Changing a nanobody against Acinetobacter ribosome silencing factor

The target is the ribosome silencing factor of Acinetobacter: MQAITKKQLLELVNAEVDKLIEDDETLVISDVKQEGHIFVFYADDLLNNPERIILAQEIIEKVEPLFRGKYILID

The starting binder, a nanobody numbered sequentially along its chain: QVQLQESGGGLVQAGGSLRLSCAASGSISGYSLVGWYRQAPGKQRELVAAIVNGIPINYANSVKGRFTISRDNAANTVYLQMNSLKPEDTAVYYCNVLNDLRIRIDDNYWGQGTQVTVSS

Backbone model:
């Protein structure tokens, strides 16, 4: 496993998110926590845009597996 | 992780009413977002109604004035009162909750769904 900061991990995660969303879609992952072997992601604007929760879940289902078990958050 | 179970669906004639329930396996007090979504055959899941921070309530235009979302924190249950049902309301209905202001994205928050079928 590779040590990583929250800032570095969010940069990698949002790069993967950007590859998957359409030009007219917006999703920015704003925070991350490590719970055991998986990462839990947060997006601040979902409270104001509850219809986007479906997109967020679809994207995270594809993105989180790319990182789980590969990194350890140090901060 | 809260597990969700929807109930209250069924077959109803157009113009009828149904009340859906979403029972949570744990406390839902303090959840920032509580919502009902639906998915018709061959369509994407869509937002029906949501309570965000207790206010505002977001309703899809197609259900405004006919559907009412509510929550009972003591019973750990979310409700959707559906009146004046139309055939286009036919779908599987799902509930979802999110538990803080910095939204936590977990696919474990979807319920199993409950089928609503509205006949003409």
């Amino acid at each position: 496993m590779q040590a990583i900061t929250k800032k570095q991990l969010l940069e990698l995660v949002n790069a993967e998110v950007d590859k998957l969303i359409e030009d007219d879609e917006t999703l920015v992952i704003s925070d991350v926590k490590q719970e055991g072997h998986i990462f839990v992601f947060y997006a601040d604007d979902l409270l104001n845009n509850p219809e986007r929760i479906i997109l967020a879940q679809e994207i995270i289902e594809k993105v989180e597996p790319l990182f789980r078990g590969k990194y350890i958050l140090i901060d | 992780q809260v597990q969700l179970q929807e109930s209250g669906g069924g077959l109803v004639q157009a113009g009828g009413s149904l009340r859906l329930s979403c029972a949570a396996s744990g406390s839902i007090s303090g959840y920032s977002l509580v919502g009902w979504y639906r998915q018709a055959p061959g369509k994407q899941r869509e937002l029906v109604a949501a309570i965000v921070n207790g206010i505002p309530i977001n309703y899809a235009n197609s259900v405004k004035g006919r559907f009412t979302i509510s929550r009972d924190n003591a019973a750990n249950t979310v409700y959707l009162q559906m009146n004046s049902l139309k055939p286009e309301d036919t779908a599987v209905y799902y509930c979802n909750v999110l538990n803080d202001l910095r939204i936590r994205i977990d696919d474990n928050y979807w319920g199993q769904g409950t089928q609503v079928t509205v006949s003409s």

All structures and binding effects here are computed predictions, untested by experiment.

1. Q: The binder's CDR3 residue Leu98 rests on Ile53 in a target helix. Does Leu98Asn strengthen predicted binding?

A: No, it stays about the same. Asn98 only grazes Ile53, suggesting that this hydrophobic contact contributes little. The starting design remains the running best.

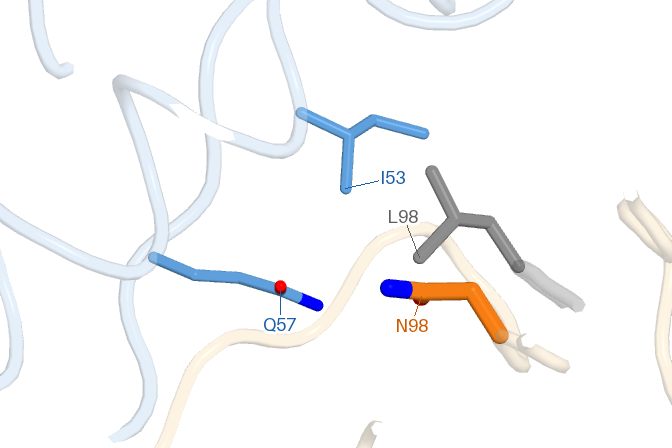
Leu98Asn near target Ile53 and Gln57, with the old side chain gray, the new one orange and target residues blue. Here and below, any dashes link polar atoms that lie close in one sampled model; a bond that most other predictions lack is treated as absent in the text.

2. Q: Arg102 in CDR3 lies against target Tyr42. What binding outcome is expected for Arg102Lys?

A: Likely comparable to the running best, so it is not adopted. Lys102 still touches Tyr42 and forms a salt bridge with target Asp31. Either long, positive side chain seems to suit this acidic neighborhood.

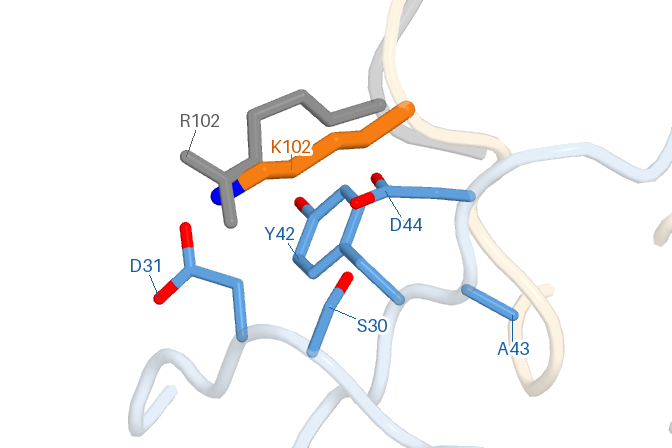
Arg102Lys near target Asp31, Tyr42 and Asp44.

3. Q: Ile103 in CDR3 touches target Leu46. If we make Ile103Leu, do we lose predicted affinity?

A: No, we gain a great deal, and this variant becomes the running best. Leu103 nestles among target Phe41, Leu46, Ala56 and Ile60, and forms a backbone-to-backbone hydrogen bond with Phe41. Binder Arg102 also gains a salt bridge to target Glu35. Leucine branches farther from the backbone than isoleucine, which probably lets it enter this hydrophobic pocket while the loop pairs with the target's strand.

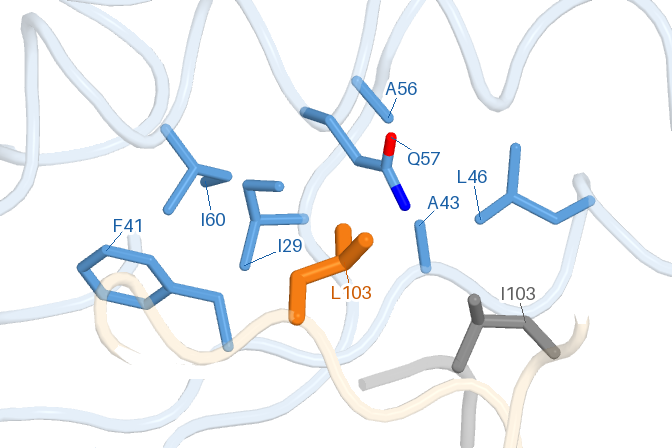
Ile103Leu near target Phe41, Leu46, Ala56 and Ile60, with the old binder laid onto the new pose.

4. Q: Binder Leu98 contacts target Ile53. Does Leu98Arg strengthen binding in the model?

A: No, modeled binding gets weaker, and leucine stays. Arg98 still meets Ile53, but the binder's Trp110 loses its hydrogen bond to target Gln57. The longer side chain may disturb how its neighbors sit on the helix.

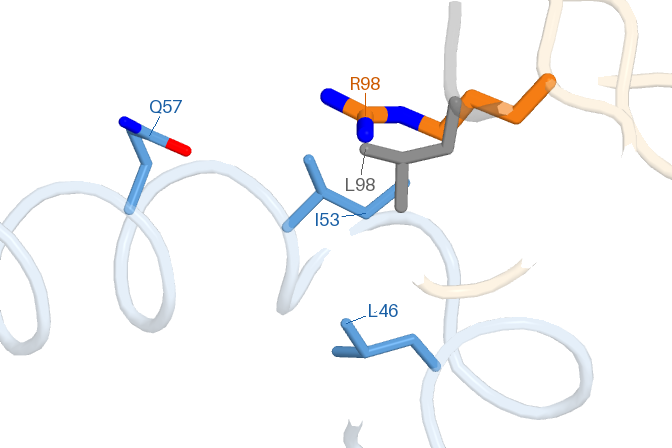
Leu98Arg near target Leu46, Ile53 and Gln57.

5. Q: Leu33 in CDR1 touches target Leu46 and Pro50. How is Leu33Val expected to compare with the running best?

A: Binding is likely similar, and we keep leucine. Val33 contacts target Ile53 instead, apparently an even trade within one hydrophobic patch.

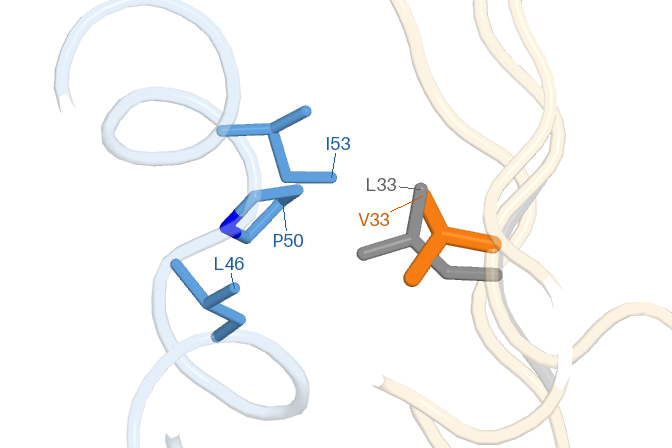
Leu33Val near target Leu46, Pro50 and Ile53.

6. Q: Arg104 in CDR3 forms a salt bridge with target Glu35 and lies across Ile38 and Val40. If we make Arg104Asp, does predicted affinity fall?

A: No, it is kept, though the running best is unchanged. Asp104 retains the Val40 contact but puts a negative charge near Glu35. That this is tolerated suggests the salt bridge is dispensable.

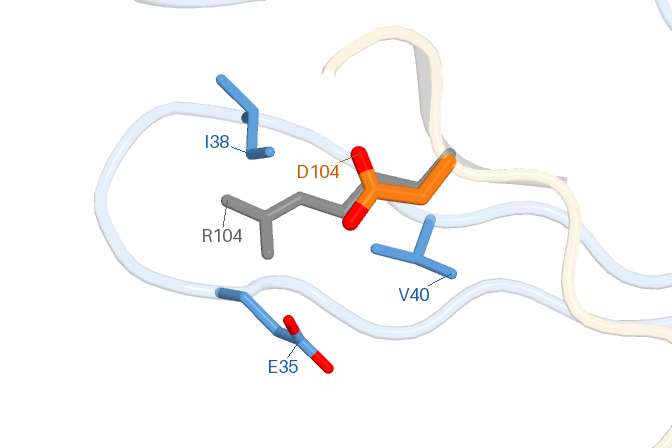
Arg104Asp near target Glu35, Ile38 and Val40.

7. Q: Leu101 in CDR3 rests against target Asp44 and Leu47. Does Leu101Gly strengthen predicted binding?

A: Yes, it does, giving a new running best. Gly101 gives up those contacts but forms a backbone hydrogen bond with the backbone of target Ala43, while binder Ser32 and Leu33 reach target Leu47. Glycine's small size and flexibility probably let the loop lie closer.

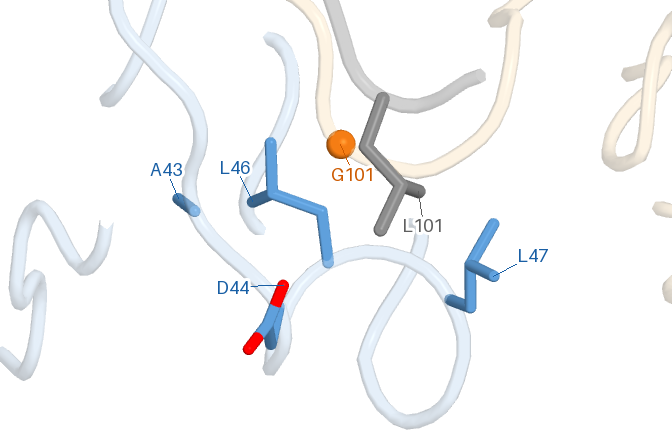
Leu101Gly near target Ala43, Asp44 and Leu47.

8. Q: Binder Leu33 now touches target Leu47, Pro50 and Ile53. What is the expected binding outcome of Leu33Ile?

A: Likely improved, and the change is carried forward. Ile33 keeps target Leu47 and Ile53 and exchanges Pro50 for Leu46. Isoleucine may fit this patch more snugly, combining valine's early branching with leucine's size.

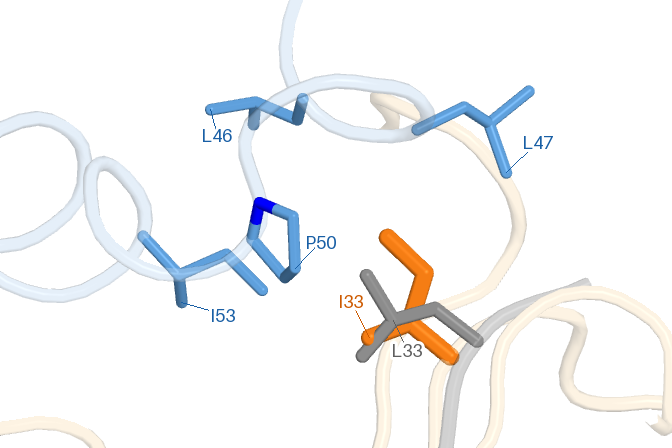
Leu33Ile near target Leu46, Leu47, Pro50 and Ile53.

9. Q: Binder Arg104 pairs with target Glu35 and covers Ile38 and Val40. If we make Arg104Leu, do we lose modeled affinity?

A: Yes, it falls sharply, so arginine stays. Leu104 keeps both hydrophobic contacts and loses the salt bridge. Aspartate lost that bridge without harm, so the likelier problem is a nonpolar group in a spot that may be partly exposed to water.

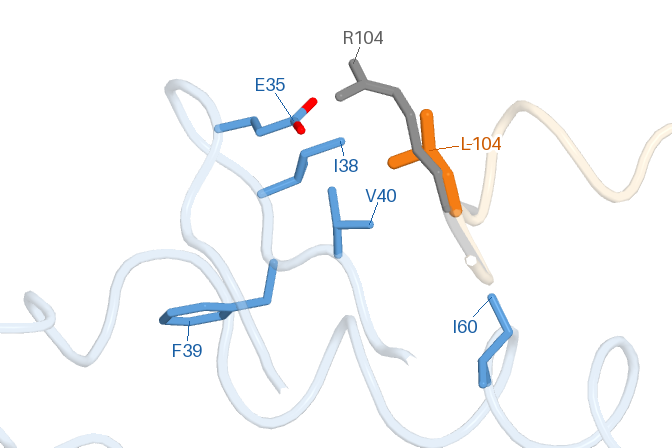
Arg104Leu near target Glu35, Ile38 and Val40.

10. Q: Asp100 in CDR3 contacts target Leu47. Does Asp100Ser strengthen computed binding?

A: No, it stays about the same, and the change is not taken up. Ser100 only brushes target Tyr42 and Leu47. A small polar residue seems sufficient here, even without a charge.

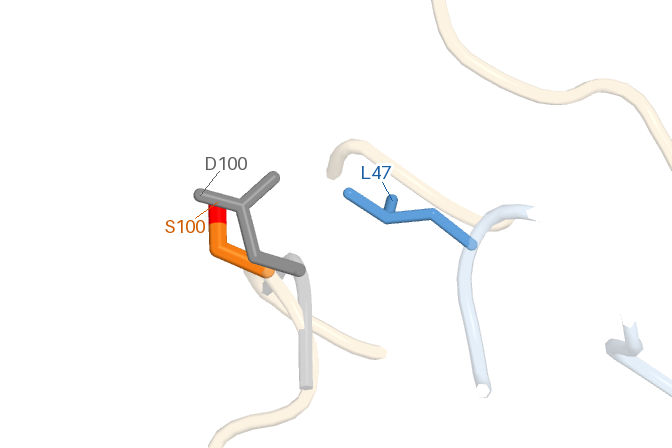
Asp100Ser near target Leu47.

11. Q: Binder Leu98 still sits on target Ile53. What binding is expected from Leu98Tyr relative to the running best?

A: Likely much impaired, so we set it aside. Tyr98 keeps Ile53 and adds a hydrogen bond to target Gln57, but binder Ile33 loses target Leu46. With asparagine tolerated and arginine unfavorable, excess bulk is a plausible cause that a new hydrogen bond cannot offset.

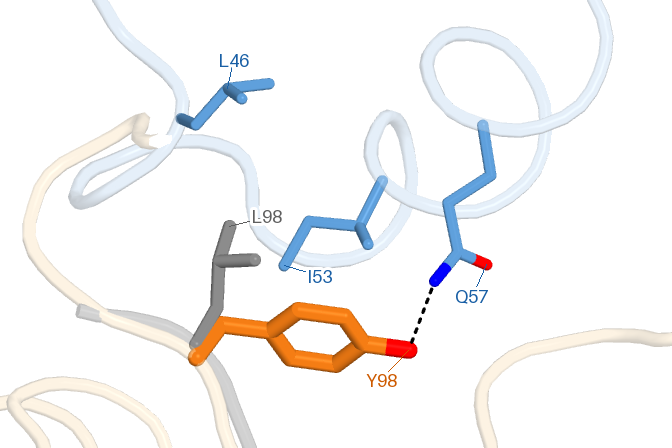
Leu98Tyr near target Leu46, Ile53 and Gln57.

12. Q: Binder Arg102 now forms a salt bridge with target Glu35 and touches Val40 and Tyr42. If we make Arg102Ser, does predicted affinity suffer?

A: Yes, it falls, and arginine is retained. Ser102 holds only Tyr42, and the bond between binder Gly101 and target Ala43 disappears. Since lysine served earlier, length and positive charge probably help anchor this stretch.

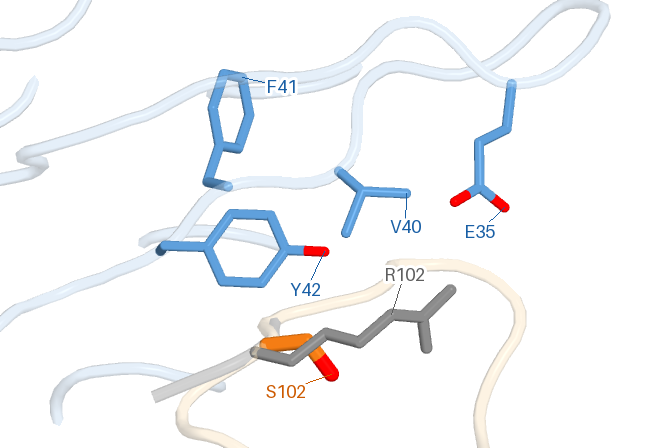
Arg102Ser near target Glu35, Val40 and Tyr42.

13. Q: Binder Leu103 bonds to the backbone of target Phe41 and sits among Leu46, Ala56 and Ile60. Does Leu103Phe strengthen predicted binding?

A: No, it gets weaker, and leucine stays. Phe103 preserves those interactions and also reaches target Ile29, Tyr42 and Ala43. The ring may overfill the pocket, since touching more residues need not mean fitting better.

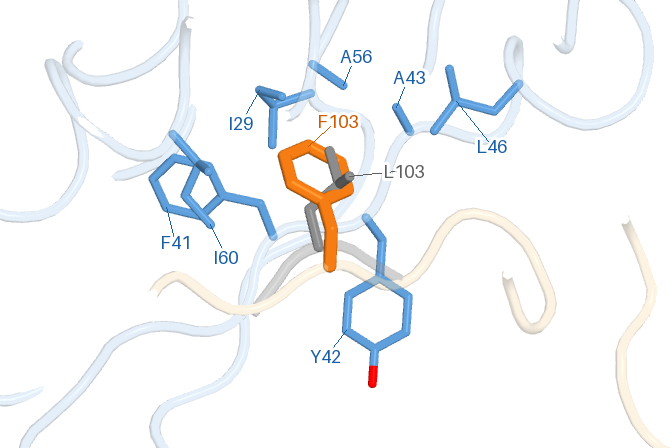
Leu103Phe near target Ile29, Phe41, Leu46, Ala56 and Ile60.

14. Q: Binder Ile33 rests on target Leu46, Leu47 and Ile53. What binding outcome is expected for Ile33Phe?

A: Likely far poorer than the running best, which stands. Phe33 touches target Leu47, Pro50 and Ile53, but the binder shifts position. Its Gly101 loses the bond to target Ala43, and its Arg102 loses the bridge to target Glu35. The ring seems too large for a site that accepts aliphatic residues.

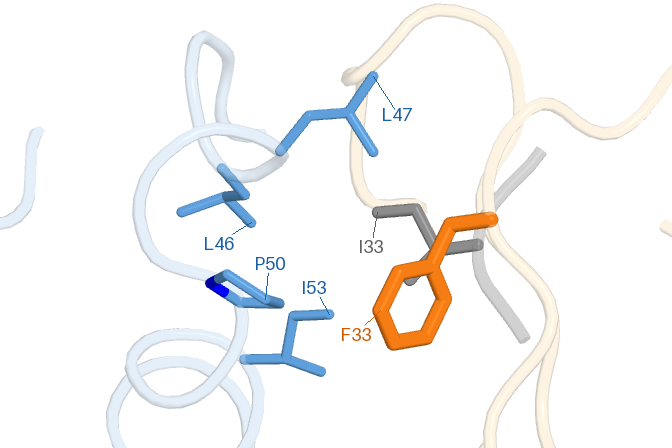
Ile33Phe near target Leu46, Leu47, Pro50 and Ile53.

15. Q: Binder Arg104 spans target Ile38 and Val40 and pairs with Glu35. If we make Arg104Ser, do we lose predicted affinity?

A: No, it holds about steady, and the running best stays. Ser104 touches only Val40. Like aspartate, it suggests that polarity matters more here than charge or reach.

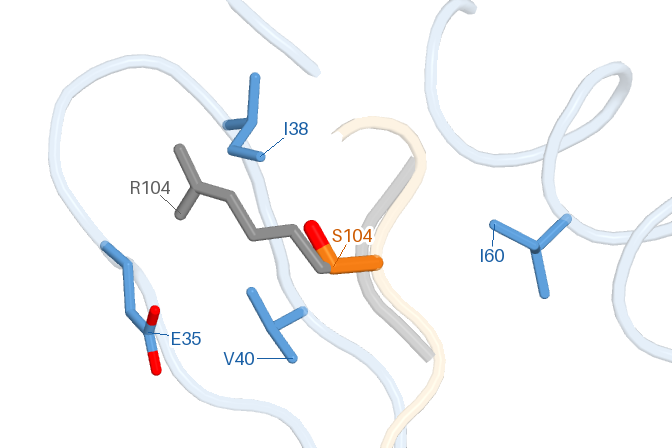
Arg104Ser near target Glu35, Ile38 and Val40.

16. Q: Asp106 in CDR3 only grazes target Ile38. Does Asp106Thr strengthen modeled binding?

A: No, it weakens, so aspartate remains. Thr106 grazes Ile38 just as lightly, and the contacts do not explain the loss. Aspartate may support the loop's shape.

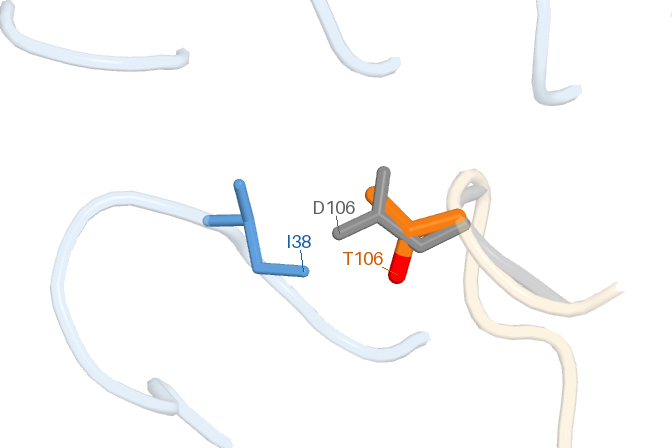
Asp106Thr near target Ile38.

17. Q: Binder Arg104 meets target Glu35, Ile38 and Val40. How is Arg104Trp expected to bind relative to the running best?

A: Likely much more weakly, and it is dropped. Trp104 covers Ile38 and Val40 without a salt bridge, while binder Ile105 loses target Pro65 and binder Asn108 loses its packing against target Gln57. As with leucine, a hydrophobic side chain seems ill suited here.

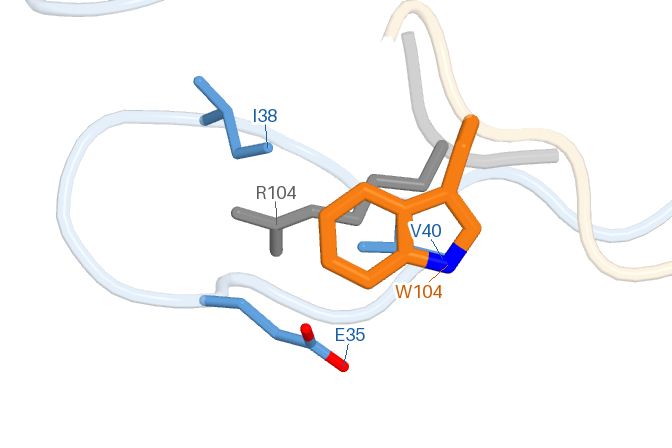
Arg104Trp near target Glu35, Ile38 and Val40.

18. Q: Binder Asp100 lies against target Leu47. If we make Asp100Ile, does computed affinity drop?

A: Yes, steeply, and we keep aspartate. Ile100 merely skims target Tyr42, Asp44 and Leu47. Serine's contacts were also faint, so isoleucine's branched, nonpolar side chain may be left exposed or may strain the loop.

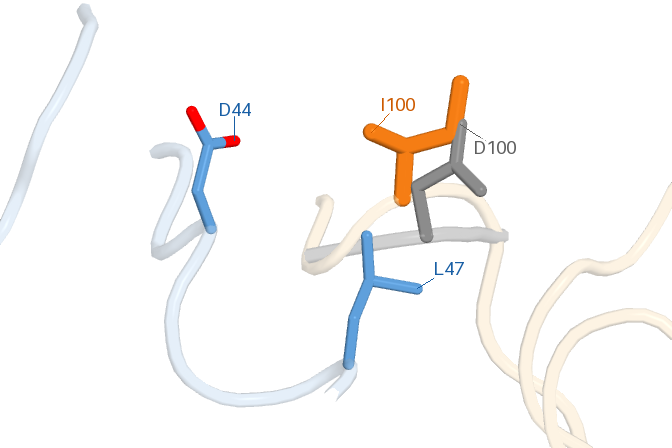
Asp100Ile near target Asp44 and Leu47.

19. Q: Binder Asp106 has just a glancing contact with target Ile38. Does Asp106Met strengthen predicted binding?

A: No, it gets far weaker, and the change is discarded. Met106 finds no lasting contact with the target. Both replacements remove a negative charge, which may matter to the loop or its solvation, though the contacts leave the cause open.

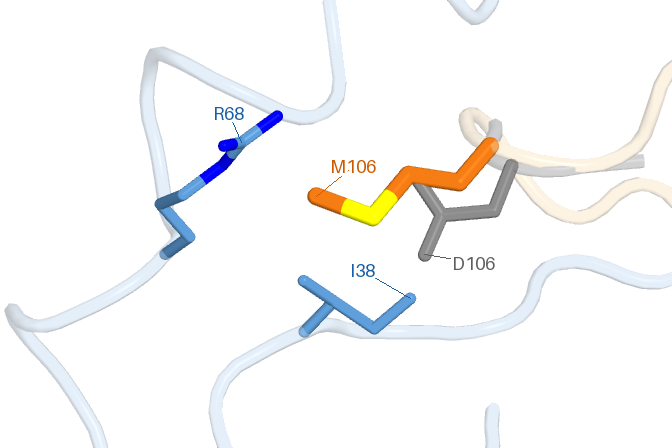
Asp106Met near target Ile38 and Arg68.

The best design overall carries Leu33Ile + Leu101Gly + Ile103Leu. It is predicted to bind far better than the start, with a confidently modeled interface.

Its sequence: QVQLQESGGGLVQAGGSLRLSCAASGSISGYSIVGWYRQAPGKQRELVAAIVNGIPINYANSVKGRFTISRDNAANTVYLQMNSLKPEDTAVYYCNVLNDGRLRIDDNYWGQGTQVTVSS

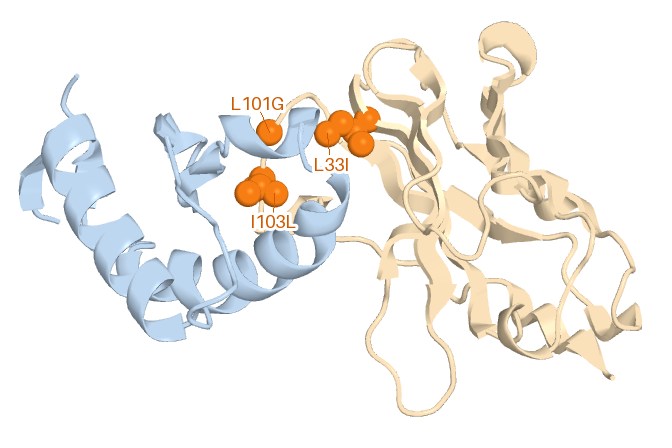
The final complex, with the target pale blue, the binder pale orange and the side chains that differ from the start as orange spheres.

What does this target want from a binder? The predictions favor a CDR3 whose backbone pairs with target Phe41 and Ala43. That calls for glycine at binder position 101, a long positive side chain at 102, and leucine at 103 in the pocket lined by target Leu46, Ala56 and Ile60. At binder position 33, they favor isoleucine against target Leu46, Leu47 and Ile53. The binder's Tyr37, Arg45, Leu47, Val52, Ile105 and Trp110 also cover the target's helices, but were never varied.

The predictions favor keeping binder position 98 no larger than leucine, 100 small and polar, 104 polar with or without charge, and 106 as aspartate. They argue against aromatic rings at 33, 98 and 103, and against hydrophobic side chains at 100, 104 and 106.